# Mutational analysis of a nanobody designed against an Alistipes DUF6291 domain-containing protein

Target sequence: MSTPKADAKERNGFTFFRSFRDAVEMTDRDDQLVLYKAIANYALDGVEPDVSALGALGRLCWTAIRPNIKSGIIRYRN

Starting nanobody: QVQLVESGGGSVQAGGSLRLSCAASGSTSSIKFVGWFRQAPGKEREGVAALTWSTGRTYYADSVKGRFTVSLDNAKNTVYLQMNSLKPEDTALYYCAAFAPDPDSGDPNLHTVYWGQGTQVTVSA

Folding the sequences together gives this model.
């Protein structure tokens, strides 16, 4: 069931670029779990991850890829 | 495209120091960050330290904080890892990686990871 117009149409999908996977795979297993979830939740629902759950290199990875994900969200909403 | 060449590995006694170099060539102005990684036999690869290319901001794993320093020489496009107070558990193959645009994608915002070949660090008790 769709939501009212004011809540906007939920996004059904998004492009997961190879660059997202390549960056995430540089991090350790615990960070990868957080980051894969973060990509999906942010791209689909606009929900930011809890970056305190990431190690330093995981935080760097998120900082590097987030702008590309945000650009996709902006294009979808326009 | 980016090419990375590591150097500076070797054998050292515990408490000693080594400096690793990661020389970058090719389309280096577009690099977002460079990181140092290590893998010991039978263990998962782990991130050690990284820096943001444009700002020089640094990031460290807790296990090396205070002992290792990552830095960039912009003139030489070379990232260094200064390793002090080395311990036997620092023994590993060390390699650098760069996150930079993928020329095959056709989109300058899409990036990929470029890896070096690695340099061995052995720390004896």
């Amino acid at each position: 069931m769709s939501t009212p117009k004011a809540d906007a149409k939920e996004r059904n999908g998004f492009t997961f670029f190879r660059s997202f996977r390549d960056a995430v795979e540089m991090t350790d297993r615990d960070d990868q779990l957080v980051l894969y979830k973060a990509i999906a939740n942010y791209a689909l629902d606009g929900v930011e991850p809890d970056v305190s759950a990431l190690g330093a290199l995981g935080r760097l990875c998120w900082t590097a890829i987030r702008p590309n994900i945000k650009s996709g969200i902006i294009r979808y909403r326009n | 495209q980016v090419q990375l060449v590591e150097s500076g590995g070797g054998s050292v006694q515990a408490g000693g120091s080594l400096r690793l170099s990661c020389a970058a060539s090719g389309s280096t102005s577009s690099i977002k960050f460079v990181g140092w990684f290590r893998q010991a036999p039978g263990k998962e690869r782990e991130g050690v330290a990284a820096l943001t290319w444009s700002t020089g901001r640094t990031y460290y794993a807790d296990s090396v904080k205070g002992r290792f320093t990552v830095s960039l020489d912009n003139a030489k496009n070379t990232v260094y890892l200064q390793m002090n107070s080395l311990k036997p558990e620092d023994t590993a193959l060390y390699y650098c990686a760069a996150f930079a645009p993928d020329p095959d994608s056709g989109d300058p915002n899409l990036h990929t990871v470029y890896w070096g070949q690695g340099t061995q660090v052995t720390v004896s008790a």

The target is a DUF6291 domain-containing protein from Alistipes, possibly a single domain of it. The site is mostly helical, with the nonpolar target residues Ala23, Met26, Leu57, Leu60 and Ala64 lying alongside polar Ser19, Asp22, Glu25 and Asn68. Numbering is sequential along each chain and follows no antibody scheme.

All structures and outcomes are computed predictions; nothing has been measured. Each round mutates the best binder so far, termed the reference.

## Round 1: F33I and N109H

Predicted affinity for the F33I/N109H variant goes down. In the reference, CDR1 Phe33 rests against target Met26, Leu60 and Ala64, and CDR3 Asn109 makes a backbone hydrogen bond to target Asn68. The variant cannot be placed reliably, and the effects of its mutations cannot be separated.

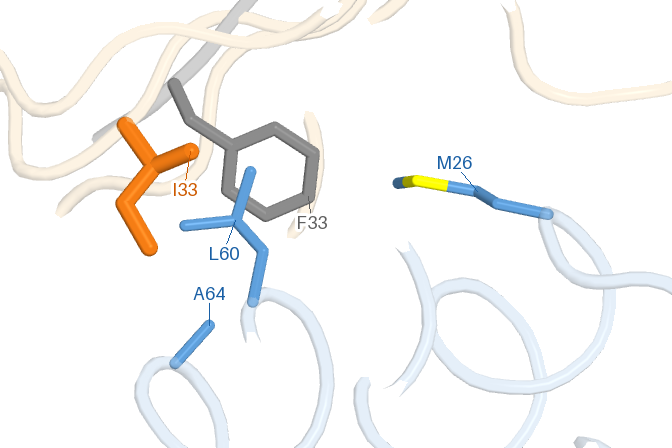
F33I beside target Met26, Leu60 and Ala64, with the old side chain gray, the new one orange and target residues blue. Throughout, dashed lines are the polar contacts of just the one model drawn; only those that persist from model to model count as bonds in the text.

## Round 2: F99V and H111N

With F99V and H111N, binding is expected to decrease sharply. In the reference CDR3, Phe99 lies against target Ala23, Ala64 and Ile65, while His111 only grazes target Ser19 and Asn68. No dependable complex emerges. Valine may be too short to cover this nonpolar patch, although H111N could also contribute.

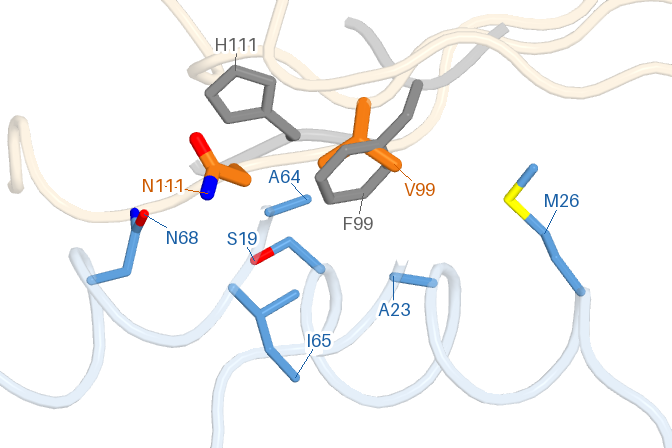
F99V and H111N near target Ser19, Ala23, Ala64, Ile65 and Asn68.

## Round 3: N109D

Against the reference, N109D roughly ties on predicted affinity. Binder Asp109 keeps the backbone hydrogen bond to target Asn68 and adds a hydrogen bond to target Ser71. The cost of desolvating a carboxylate may offset that gain. The starting design remains the reference.

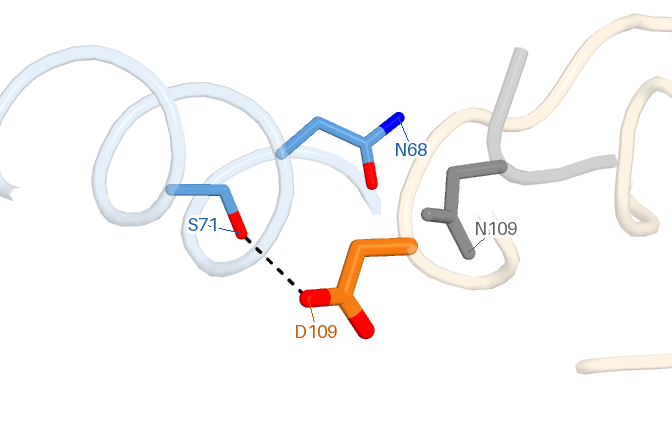
N109D with target Asn68 and Ser71.

## Round 4: K32F and N109D

K32F with N109D appears beneficial to modelled binding. CDR1 Lys32 hydrogen-bonds to the backbone of target Ala64, whereas its replacement, Phe32, lies against target Thr63 and Ala64. Binder Asp109 retains the backbone bond to target Asn68. Since N109D alone changes little, the gain probably comes from the ring covering nonpolar surface. Both mutations are carried forward.

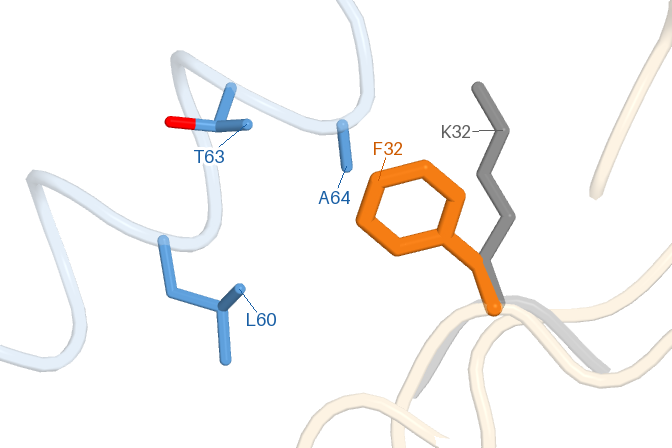
K32F beside target Leu60, Thr63 and Ala64.

## Round 5: Y59L

Predicted affinity for the Y59L variant drops steeply. CDR2 Tyr59 covers target Ala56 and Leu60, and with leucine the binding mode becomes uncertain. Hydrophobicity alone seems insufficient, perhaps because a branched side chain fits this helical surface less well than a flat ring.

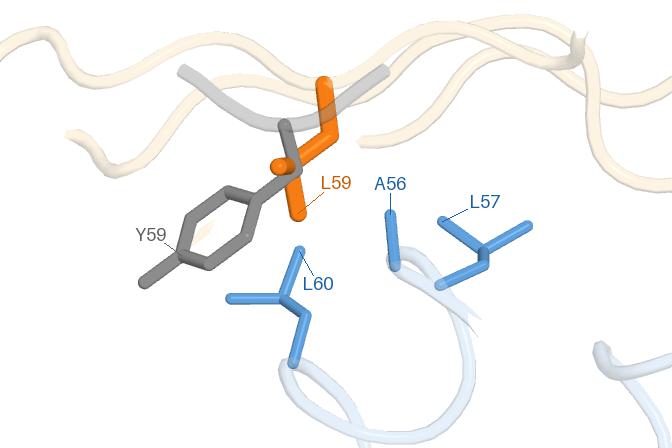
Y59L near target Ala56, Leu57 and Leu60.

## Round 6: F99D and V113I

Once F99D and V113I are introduced, binding is expected to fall far below that of the reference. Beforehand, binder Phe99 occupies the patch around target Ala23, and CDR3 Val113 touches target Asp22 and Met26. The variant has no reliable placement. A charge on that nonpolar patch is plausibly costly, but neither mutation is tested alone.

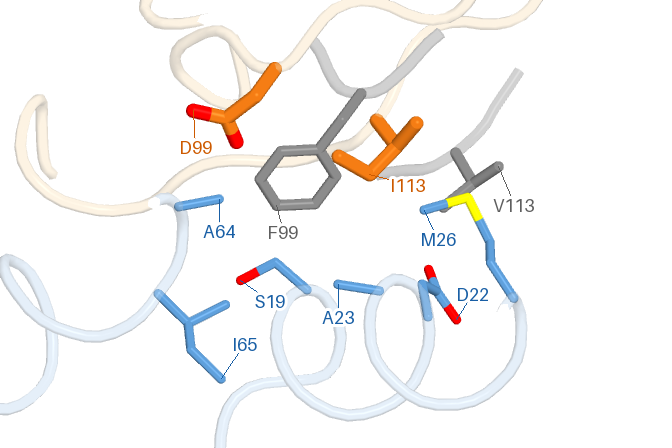
F99D and V113I among target Asp22, Ala23, Met26, Ala64 and Ile65.

## Round 7: F33L

Against the reference, F33L loses on predicted affinity. Binder Leu33 still reaches target Leu60 but gives up the ring's contacts with Met26 and Ala64. Binder Phe32 also leaves target Thr63, while binder Asp109 meets target Ser71. The smaller side chain seems unable to span the same surface.

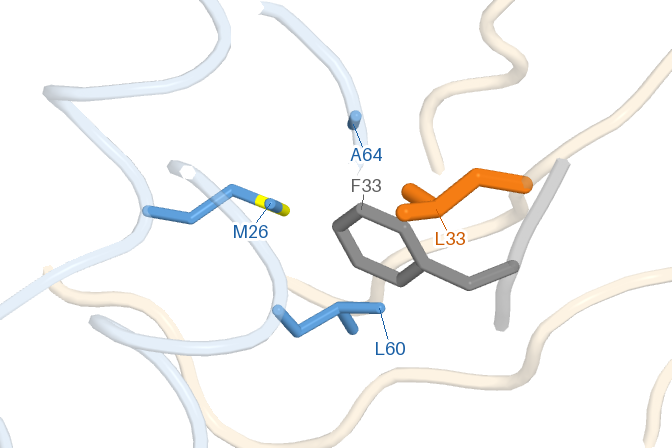
F33L with target Met26, Leu60 and Ala64.

## Round 8: F99Q

F99Q appears strongly detrimental to computed binding. Without the ring of binder Phe99 against target Ala23, Ala64 and Ile65, no convincing complex is obtained. This mutation isolates position 99 and suggests that a flexible polar amide cannot replace the phenyl group.

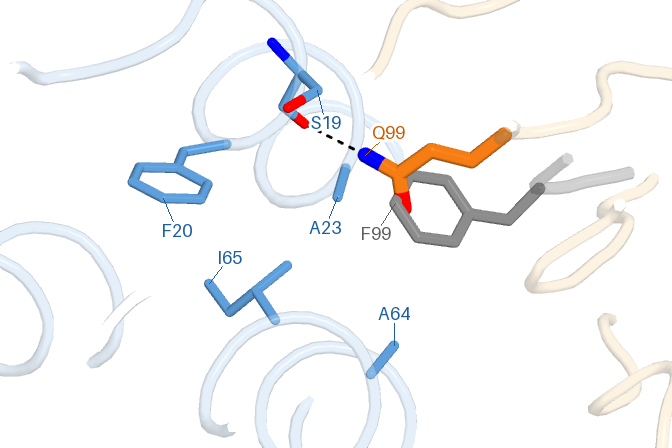
F99Q near target Ser19, Phe20, Ala23, Ala64 and Ile65.

## Round 9: V113T

Predicted affinity for the V113T variant goes up substantially. Binder Thr113 loses valine's contact with target Met26 but stays against Asp22 and now hydrogen-bonds to it. Threonine resembles valine in shape, and its hydroxyl probably makes it a better neighbour for a carboxylate.

Elsewhere, framework Arg45 gains salt bridges to target Asp22 and Glu25, and binder Phe32 reaches target Leu60, so a wider adjustment of the interface may contribute. V113T is carried forward.

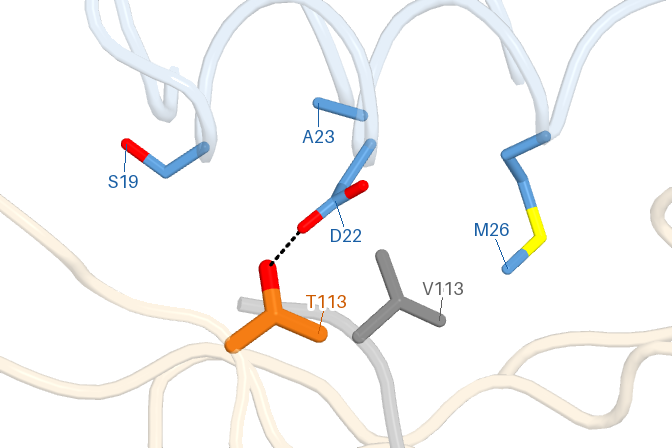
V113T beside target Ser19, Asp22, Ala23 and Met26.

## Round 10: F99S and T113S

With F99S and T113S, binding is expected to decrease greatly. In the reference, binder Phe99 contacts target Ala23, and binder Thr113 bonds to target Asp22. The variant's orientation is unresolved. Serine preserves a hydroxyl at 113, making the missing ring the likelier cause, though this pair cannot establish that.

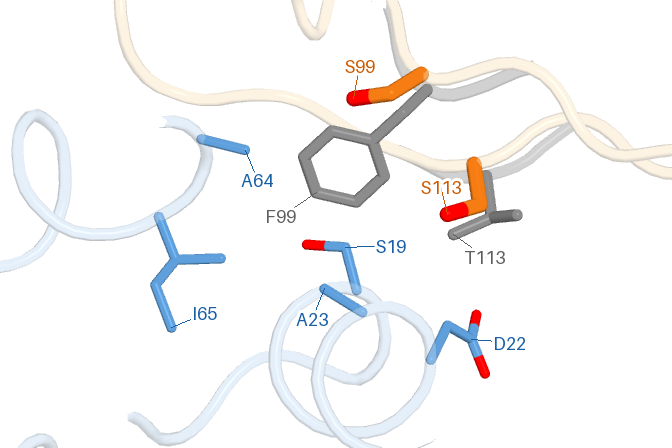
F99S and T113S laid onto the earlier design's pose, near target Ser19, Asp22, Ala23 and Ala64.

## Round 11: H111L

Against the reference, H111L wins on predicted affinity. Binder His111 by now makes a backbone hydrogen bond to target Ser19, touches target Ala64 and hydrogen-bonds to that alanine's backbone. Leucine keeps the Ser19 bond and the Ala64 contact but forgoes the bond to Ala64. An aliphatic side chain may suit the alanine's methyl group better, although no new contact accounts for the gain. H111L joins the reference.

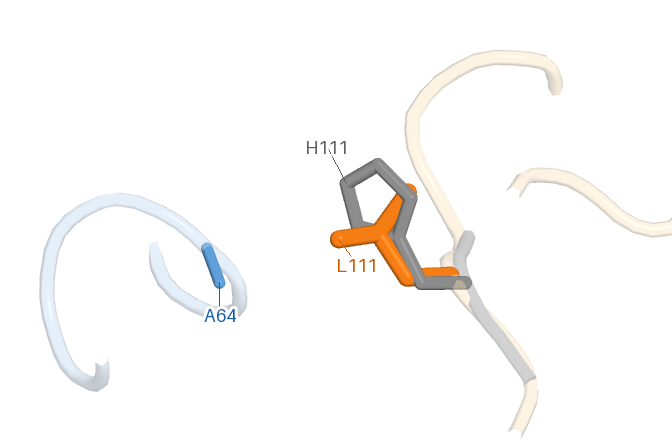
H111L next to target Ala64.

## Round 12: D107G and D109N

D107G with D109N appears largely inconsequential for modelled binding. CDR3 Asp107 hydrogen-bonds to target Asn68 and forms a salt bridge with target Arg75; glycine makes no lasting contact. Binder residue 109 trades contacts with target Pro67 and Asn68, and a hydrogen bond to Ser71, for a backbone bond to Asn68.

Binder Leu111 gains interactions with target Ser19 and Asn68, and binder Phe99 with target Met26, while the CDR1 phenylalanines lose contacts. These shifts may cancel out. The reference is unchanged.

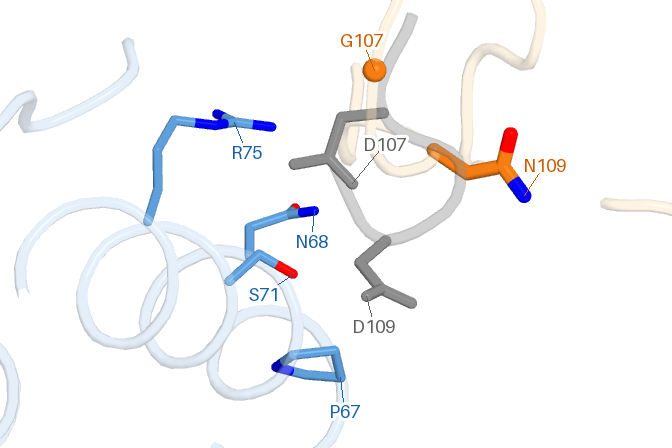
D107G and D109N with target Pro67, Asn68, Ser71 and Arg75.

## Round 13: F99T

Predicted affinity for the F99T variant falls markedly. Binder Phe99 sits against target Asp22 and Ala23 in the reference, whereas the variant yields no trustworthy arrangement. Threonine is probably too small and polar to fill the ring's place.

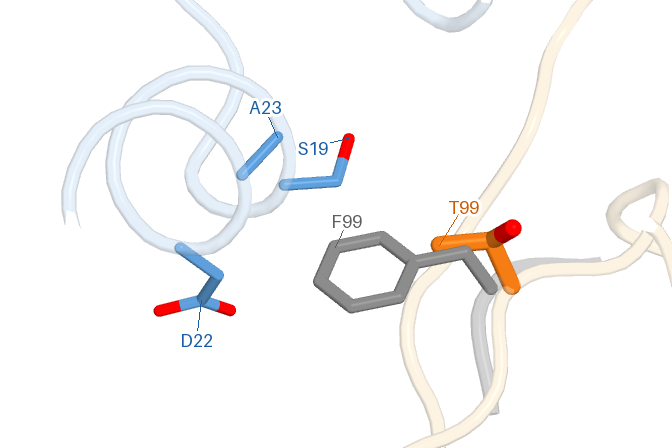
F99T superimposed on the earlier design's pose, beside target Ser19, Asp22 and Ala23.

## Round 14: L111Y

Once L111Y is introduced, binding is expected to decrease. Like leucine, binder Tyr111 makes the backbone hydrogen bond to target Ser19 and touches target Ala64. The contacts do not explain the loss, though the larger, more polar ring may be harder to accommodate.

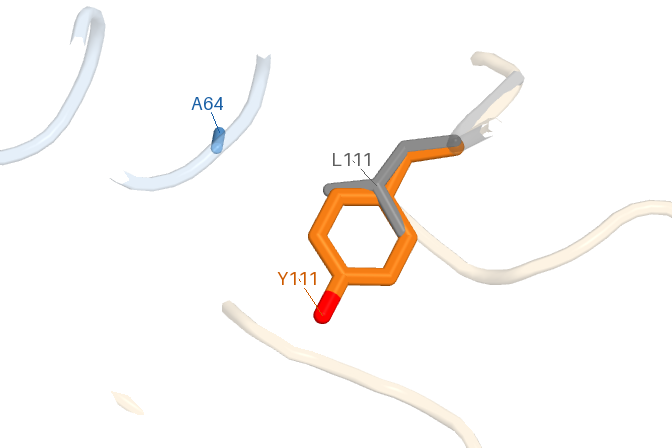
L111Y beside target Ala64.

## Round 15: L111W

Against the reference, L111W loses heavily on predicted affinity. Binder Trp111 also preserves the interactions with target Ser19 and Ala64. The decline from leucine through tyrosine to tryptophan suggests limited room, which the contacts alone do not reveal.

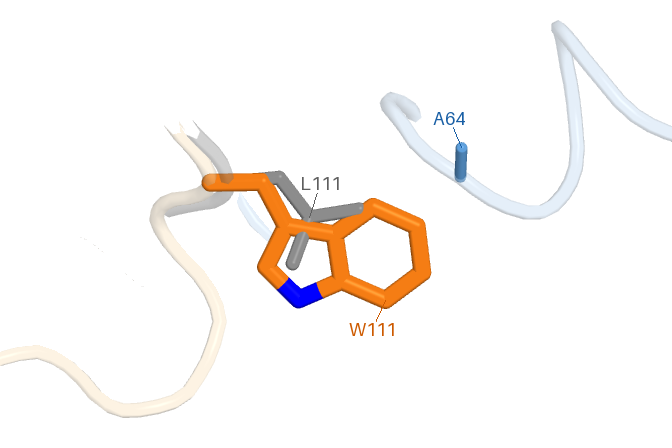
L111W with target Ala64.

## Round 16: F32K and T113V

F32K with T113V appears highly detrimental to computed binding. Both restore starting residues. Binder Lys32 loses the ring's contacts with target Leu60 and Ala64, and binder Val113 touches target Asp22 without the hydrogen bond.

Framework Gly47 shifts its backbone bond from target Glu25 to Met26, and binder Phe37 and Tyr59 leave target Glu25 and Leu57, respectively. The result agrees with rounds 4 and 9, but the loss cannot be apportioned.

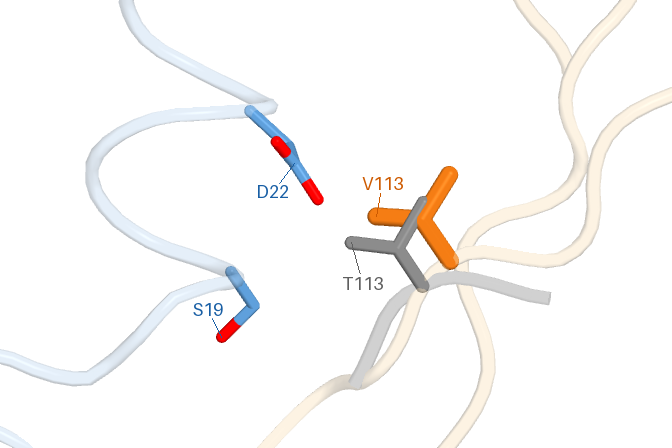
T113V near target Ser19 and Asp22.

## Round 17: Y59S

Predicted affinity for the Y59S variant goes down. Binder Ser59 keeps tyrosine's contacts with target Ala56 and Leu57 but misses Leu60, as does binder Phe32. Framework Phe37 and Gly47 detach from target Glu25, with Gly47 bonding to target Met26 instead. Reduced coverage of Leu60 may explain the loss. Leucine is more damaging in round 5, on an earlier reference, so shape may matter as well as size.

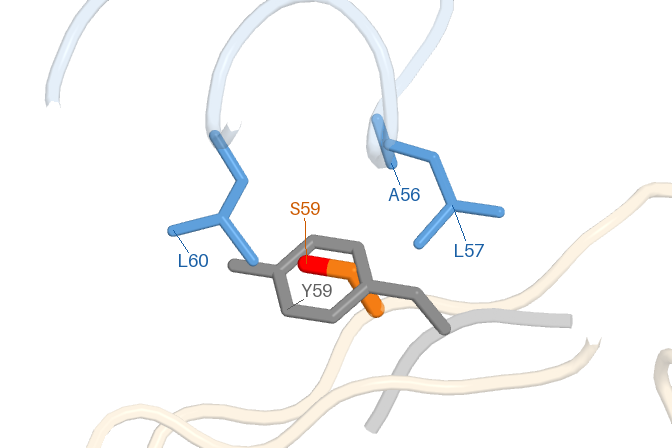
Y59S beside target Ala56, Leu57 and Leu60.

## Round 18: F99Y

With F99Y, binding is expected to decrease severely. Binder Tyr99 stays on target Ala23, leaves Asp22, reaches Ser19 and Ala64, and hydrogen-bonds to the Ser19 backbone. However, binder Phe33 loses target Ala64, and binder Gly47 loses its bond to target Glu25. Accommodating the hydroxyl may displace the ring and disturb the surrounding interface.

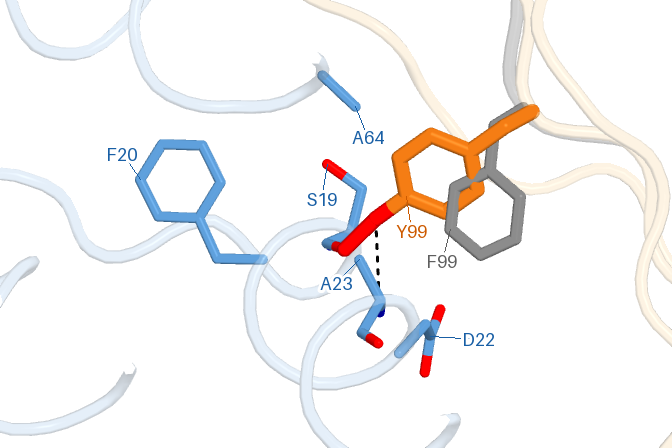
F99Y among target Ser19, Phe20, Asp22, Ala23 and Ala64.

## Final design and target preferences

The best design is the round 11 variant, which carries K32F, N109D, H111L and V113T. Its interface is confidently modelled, and its predicted binding is far better than that of the starting nanobody.

Final sequence: QVQLVESGGGSVQAGGSLRLSCAASGSTSSIFFVGWFRQAPGKEREGVAALTWSTGRTYYADSVKGRFTVSLDNAKNTVYLQMNSLKPEDTALYYCAAFAPDPDSGDPDLLTTYWGQGTQVTVSA

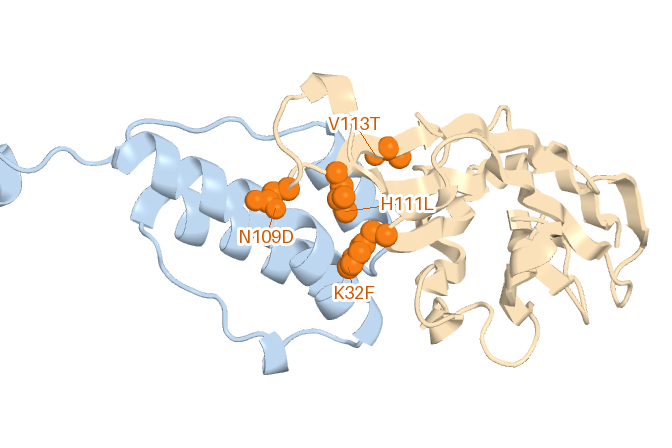
The final complex, with the target pale blue, the binder pale orange and side chains that differ from the start as orange spheres.

The predictions favor aromatic binder residues over the target's nonpolar helical surface: Phe99 on Ala23, Phe32 and Phe33 on Leu60 and Ala64, and Tyr59 on Ala56, Leu57 and Leu60. At binder position 111, facing target Ala64, they prefer a medium-sized aliphatic leucine. The target's acidic Asp22 and Glu25 suit polar partners, namely the hydroxyl of binder Thr113 for Asp22 and, although never mutated here, framework Arg45 for both. Binder positions 107 and 109 seem more tolerant.

The predictions disfavor any tested replacement of binder Phe99, even tyrosine, along with loss of the rings at 33 or 59, bulky aromatics at 111 and a return to valine at 113. An extra hydrogen bond does not by itself improve predicted binding, and seems most useful where the side chain already fits.